Designing a minibinder against Rosoideae profilin

Target sequence: MSIPPTWDMYVEEYLMKIENSRQLKAGAIIGPGAYIWAQTDEFPTFKEAEMTSIMREFRDPGTLESLSFGGKTYMEIQHVGDSVIRARIPDSNSGITIAKTWTIHLIGLYDQTPKECSQIVENLGIYIKGKGH

Starting binder sequence: NPKEERDRIYKEFAIEEIETLALLIKRAIEKGDIEKAKKLIESYKKAKEAFKKYKDDPEKAYEEIGNIFQEWLKSQ

Structure prediction before any mutation:
């Protein structure tokens, strides 16, 4: 028998502590009702309306011209399949990647290595979905 | 009308929360995890009651069903 990962472990161990230093800046797992199931200390305060706007963009792609979250505005909204949204701050390496599962939204914020950071979030989303979430 | 649009959006997301509970029940039954299924069924019933109770306040329905999910999570 193994001890299943906690939601805090998904964020602190699986999302943030990748072997190499291509680290996300902050991360969180947001459950139904926009309740925070886990987050890093540095994860920004966000409004429920920001979260529900992201949820609507997943359901109906193209409703947002920009993605406001945690006091920042992200542009260049990109859908990867029906379960991932990426967005970037122009002229920077800063961005947000959101992976949707059946029960949660996994959010990673980064200021470096956009492709690697996005892949980390996306891979963990697939893993969580495989666990029945 | 902004209020009607907001209410429609929250109602849709509240329904999605209930559908997610139903999916989790199905998966628990498929895995033979009867105790998990029973707890999820209780949460599902509460969520449907909350949806009816707050049909004129969908934002509250959405938030309350989210809280029901949170309480289920704590019970794991």

The 76-residue binder meets profilin through binder helices 1 and 3. The target site includes a helix bearing Glu48, Thr52, Met55, Arg56 and Arg59, the stretch from Pro32 to Trp37, and a loop carrying Trp102 and Thr103. All structures and binding effects here are computed, with nothing measured experimentally. Each variant is compared with the parent sequence, meaning the best design so far.

1. Binder Gln70, in helix 3, hydrogen-bonds to target Trp37. What does Q70M do? Prediction: Binding is greatly impaired, with no reliable bound structure. Methionine lacks the amide, suggesting that this hydrogen bond matters in the starting arrangement.

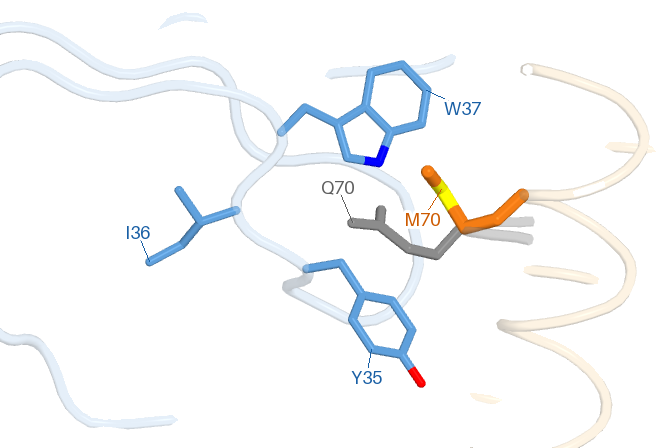
Q70M near target Tyr35 and Trp37, with the old side chain gray, the new one orange and target residues blue. Dashes in these pictures mark polar contacts in a single prediction; the description keeps to bonds found in a majority of the models.

2. Binder Arg27, in helix 1, rests against target Trp102. What follows from R27T? Prediction: The substitution severely impairs binding and leaves the binder's placement uncertain. Threonine is probably too short to cover the indole ring, and it suits helices less well.

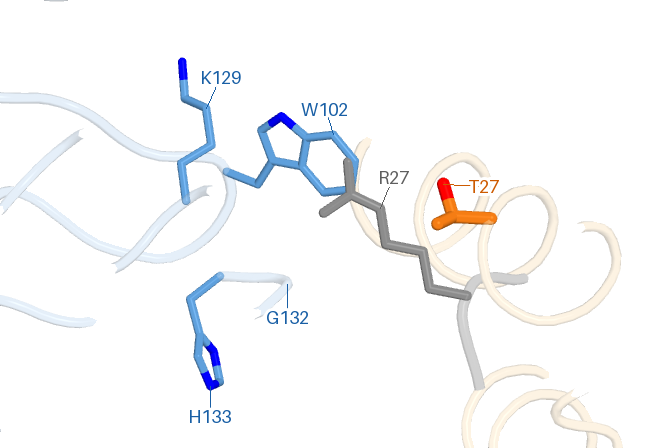
R27T near target Trp102, Gly132 and His133.

3. Binder Glu12 forms a salt bridge with target Arg59, while binder Tyr62 touches target Gly33, Glu48, Thr52 and Met55 and hydrogen-bonds to the Ala34 backbone. How does E12R/Y62I fare? Prediction: Binding is heavily impaired, and no dependable complex emerges. Charge repulsion, loss of the aromatic ring or both could be responsible.

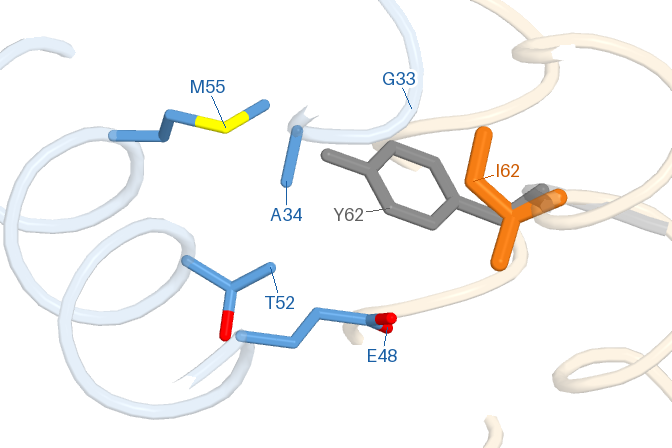
Y62I among target Gly33, Ala34, Glu48, Thr52 and Met55.

4. Binder Gly66, one turn beyond the broadly engaged Tyr62, only grazes target Pro32, Gly33 and Tyr35. What happens with Y62I/G66Y? Prediction: The pair strongly impairs binding, leaving the contacts unresolved. Isoleucine may give up too much surface, or the added tyrosine may crowd the target.

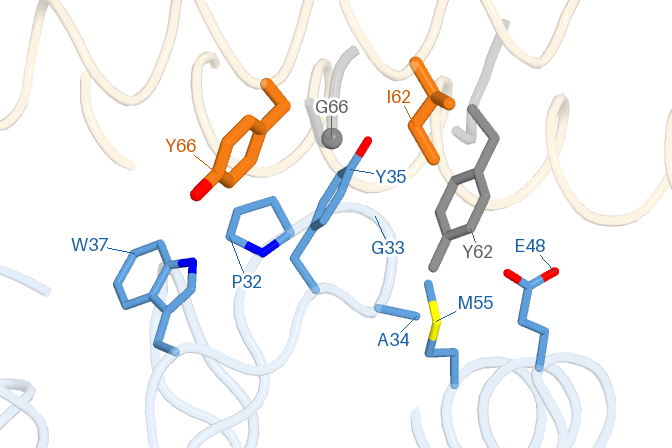
Y62I/G66Y beside target Pro32, Gly33, Tyr35 and Trp37.

5. In helix 1, binder Glu5 pairs with target Arg56, and binder Phe13 lies against target Thr52, Met55 and Arg56. What is the effect of E5L/F13L? Prediction: Binding is sharply impaired, without a credible docked arrangement. Both a salt bridge and an aromatic ring are removed, so their contributions cannot be separated.

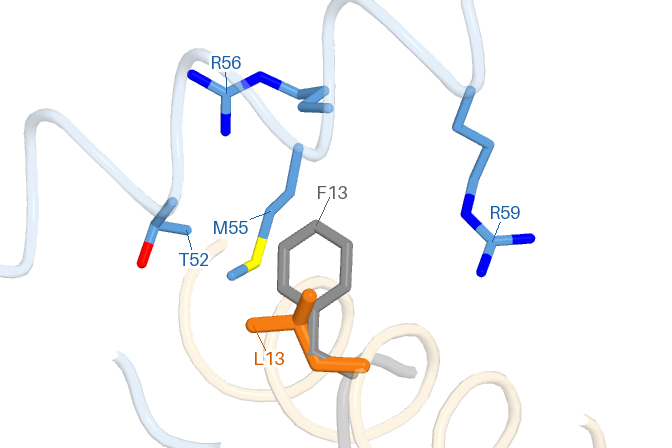
F13L facing target Thr52, Met55, Arg56 and Arg59.

6. Binder Phe13 contacts the target helix around Met55, and binder Arg27 contacts target Trp102. What does F13Y/R27I bring? Prediction: It greatly impairs binding, and the binder cannot be placed reliably. The added hydroxyl may be costly to bury, or branched isoleucine may fit the tryptophan poorly.

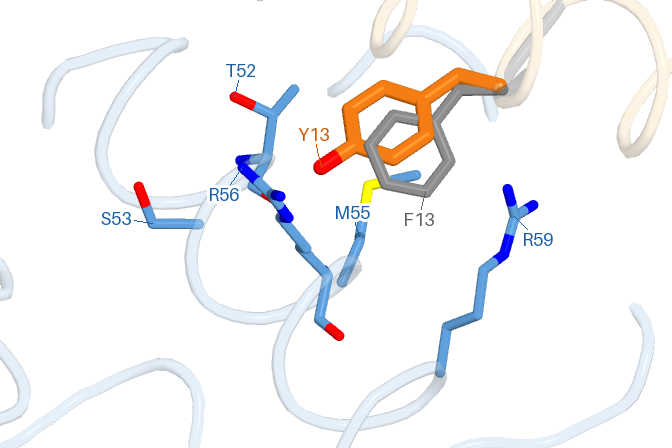
F13Y beside target Thr52, Met55 and Arg56.

7. Binder Glu17, in helix 1, touches target Pro32 and hydrogen-bonds to the Gly33 backbone. How does E17I fare? Prediction: Binding improves, and this variant becomes the parent sequence. Ile17 nestles against target Pro32 and Gly33, an uncharged patch that plausibly prefers hydrocarbon to a carboxylate. The binder also shifts: its Ile9 moves from target Arg56 to Ala49 and Thr52, and its Glu12 reaches target Thr52. Binder Glu5 and Tyr10 lose their polar bonds to target Arg56 and Glu48, respectively.

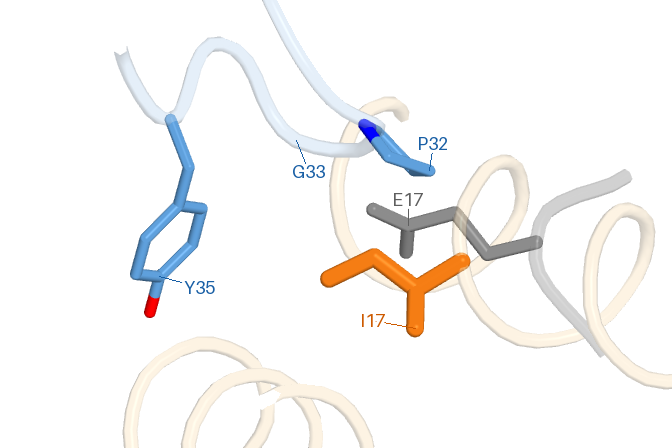
E17I beside target Pro32, Gly33 and Tyr35.

8. Binder Arg27 still leans on target Trp102, while binder Glu63 in helix 3 now has no persistent contact. What follows from R27M/E63K? Prediction: The pair improves binding, and both substitutions are kept. Met27 contacts target Trp102 and Gly132, binder Leu23 regains contact with that tryptophan, and Lys63 merely brushes target Tyr35. Flexible, nonpolar methionine may suit the indole, and lysine may ease repulsion from target Glu48, but neither is tested alone.

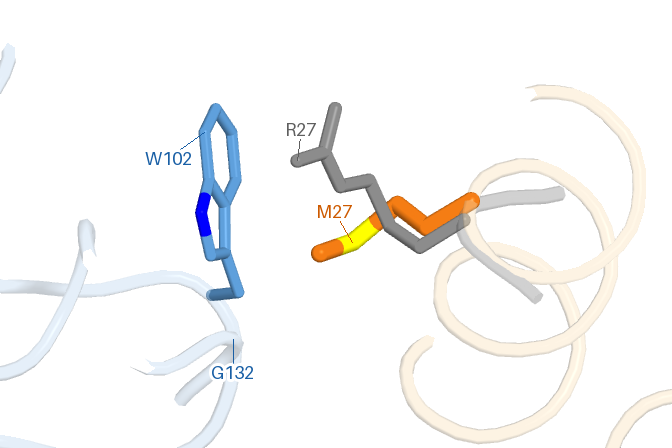
R27M beside target Trp102 and Gly132.

9. Binder Ile9 touches target Ala49 and Thr52, and binder Phe13 now sits among target Gly33, Ala34, Glu48, Met51, Thr52 and Met55. What does I9V/F13L do? Prediction: Binding is impaired, so the parent sequence stays. Val9 touches target Glu48 and Ala49, while Leu13 misses both target methionines. The smaller side chains probably fill the interface less completely.

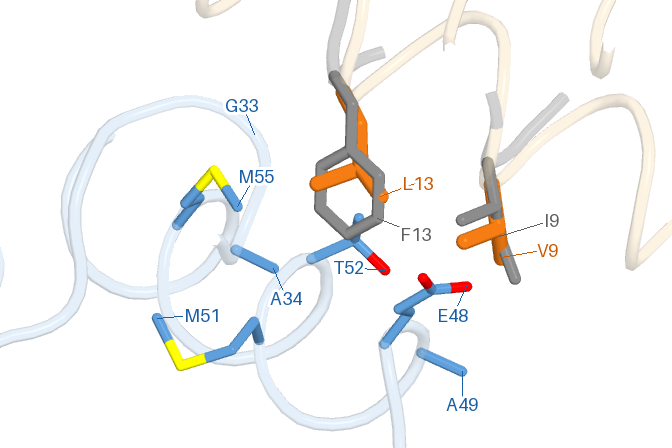
I9V/F13L among target Glu48, Ala49, Met51, Thr52 and Met55.

10. Binder Lys31 in helix 1 has no lasting contact, while binder Tyr62 touches target Gly33 and Tyr35 and hydrogen-bonds to the Gly33 backbone. What happens with K31A/Y62W? Prediction: This variant improves binding and is carried forward. Trp62 keeps that hydrogen bond and the contact with target Tyr35, to which its backbone now also bonds. Binder Tyr10 and Glu12 gain contacts with target Glu48 and Met55, respectively, while binder Glu16 and Gln70 leave target Pro32 and Tyr35. The larger ring may seat the binder better, though helix-favoring alanine could also contribute.

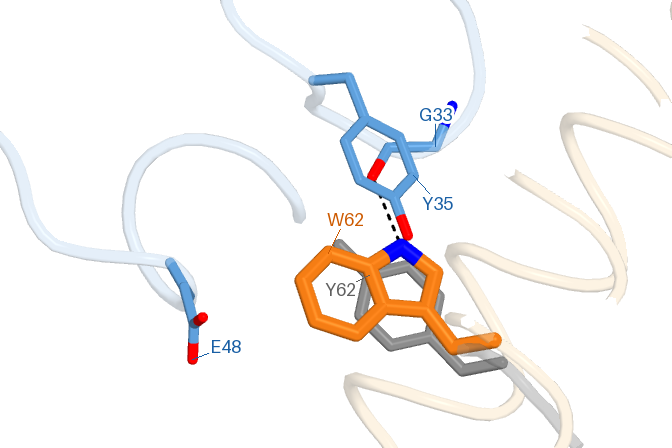
Y62W near target Gly33, Tyr35 and Glu48.

11. Binder Phe13 reaches target Met51 and Met55. One turn along, binder Glu16 hydrogen-bonds to the target Gly33 backbone and touches Met55. How does F13Q/E16F fare? Prediction: Binding is severely impaired, with no trustworthy complex. Placing an amide among methionines and removing a hydrogen-bond acceptor are both plausible causes.

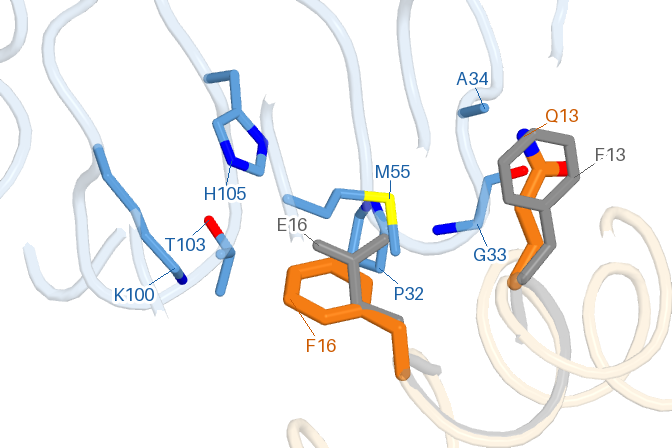
F13Q/E16F near target Pro32, Gly33, Met55 and His105.

12. Binder Glu16 bonds to target Gly33, and binder Leu23 lies against target Trp102. What is the effect of E16L/L23F? Prediction: The pair strongly impairs binding, and the new contacts are uncertain. Leucine's side chain cannot hydrogen-bond, and phenylalanine may be too bulky beside the target loop.

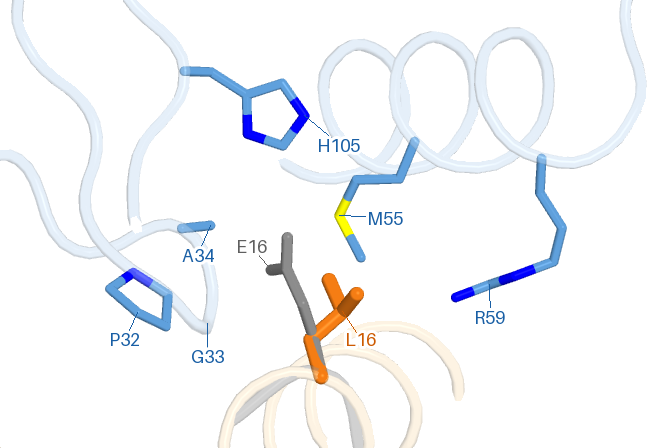
E16L near target Gly33, Met55 and Arg59.

13. Binder Glu12 lies along target Thr52, Met55 and Arg56 and forms salt bridges with Arg56 and Arg59. Binder Glu19 also pairs with target Arg59. What does E12D/E19V bring? Prediction: Binding is greatly impaired, and no clear placement is found. Aspartate keeps the charge but may lack the reach, while valine cannot form a salt bridge.

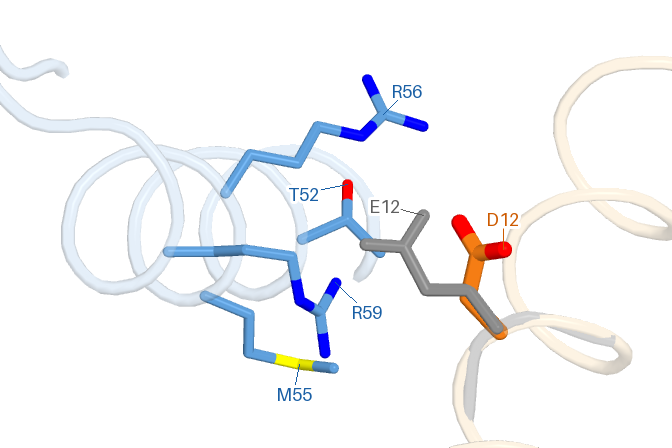
E12D facing target Thr52, Met55, Arg56 and Arg59.

14. With binder Phe13 against target Met51 and Met55, and binder Glu19 paired with target Arg59, what does F13I/E19K do? Prediction: It heavily impairs binding, leaving the geometry in doubt. Isoleucine may underfill the ring's space, and lysine may repel the arginine.

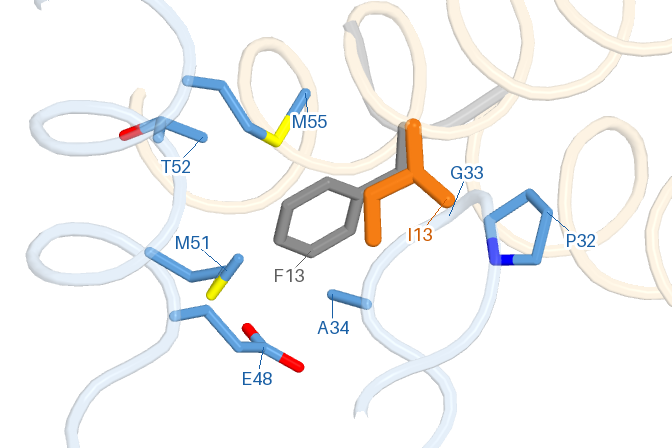
F13I among target Gly33, Ala34, Met51 and Met55.

15. Binder Trp62 hydrogen-bonds with target Gly33 and Tyr35 and rests against the latter. What follows from W62V? Prediction: This substitution alone sharply impairs binding, and no convincing complex forms. Small, branched valine probably cannot replace the indole's broad surface or its hydrogen-bond donor.

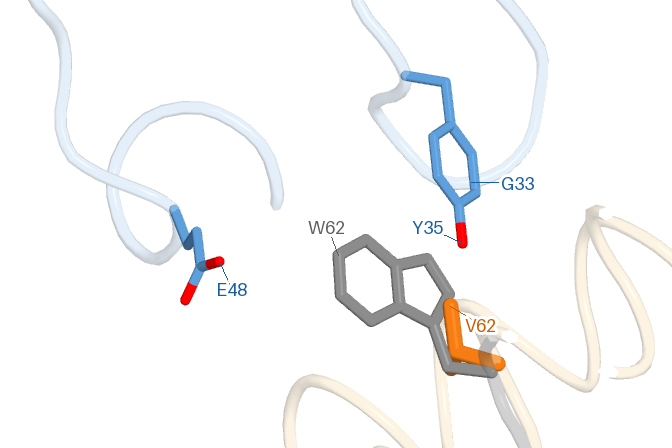
W62V near target Gly33, Tyr35 and Glu48.

16. Binder Glu19 pairs with target Arg59, and binder Met27 lies on target Trp102. How does E19F/M27V fare? Prediction: Binding is severely impaired, without a dependable bound structure. The lost charge pair, valine's shorter reach or both may explain it.

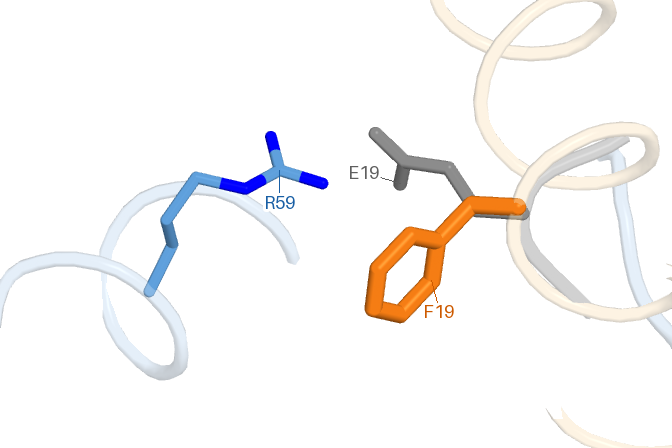
E19F beside target Arg59.

The best design is variant 10, which carries E17I/R27M/K31A/Y62W/E63K. It is predicted to improve binding greatly over the start, and its interface is modelled with confidence.

Final binder sequence: NPKEERDRIYKEFAIEIIETLALLIKMAIEAGDIEKAKKLIESYKKAKEAFKKYKDDPEKAWKEIGNIFQEWLKSQ

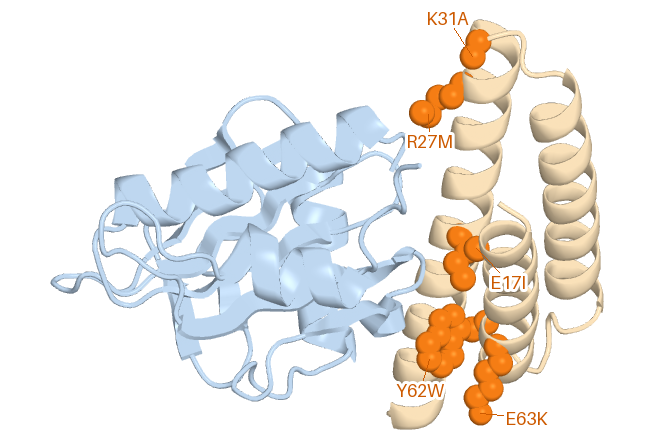
The final complex, with the target pale blue, the binder pale orange and side chains that differ from the start as orange spheres.

The predictions favor a nonpolar center on binder helix 1: Phe13 against target Met51 and Met55, Ile9 against target Ala49 and Thr52, and Ile17 against target Pro32 and Gly33. Farther along, binder Leu23 and a long, flexible Met27 cover target Trp102, while binder Thr20 and Leu24 meet target Thr103. On helix 3, they favor a large, hydrogen-bonding aromatic at position 62, with binder Phe69 and Leu73, both untested, resting on target Trp37.

The favored polar contacts come from binder glutamates: Glu12 and Glu19 facing the target's arginines, and Glu16 at the target Gly33 backbone. The predictions argue against removing or reversing these charges, shortening Glu12, replacing Phe13, or placing short, branched residues at binder positions 27 and 62. The evidence for positions 27 and 62 includes single substitutions, whereas that for Phe13 and these glutamates rests entirely on paired ones.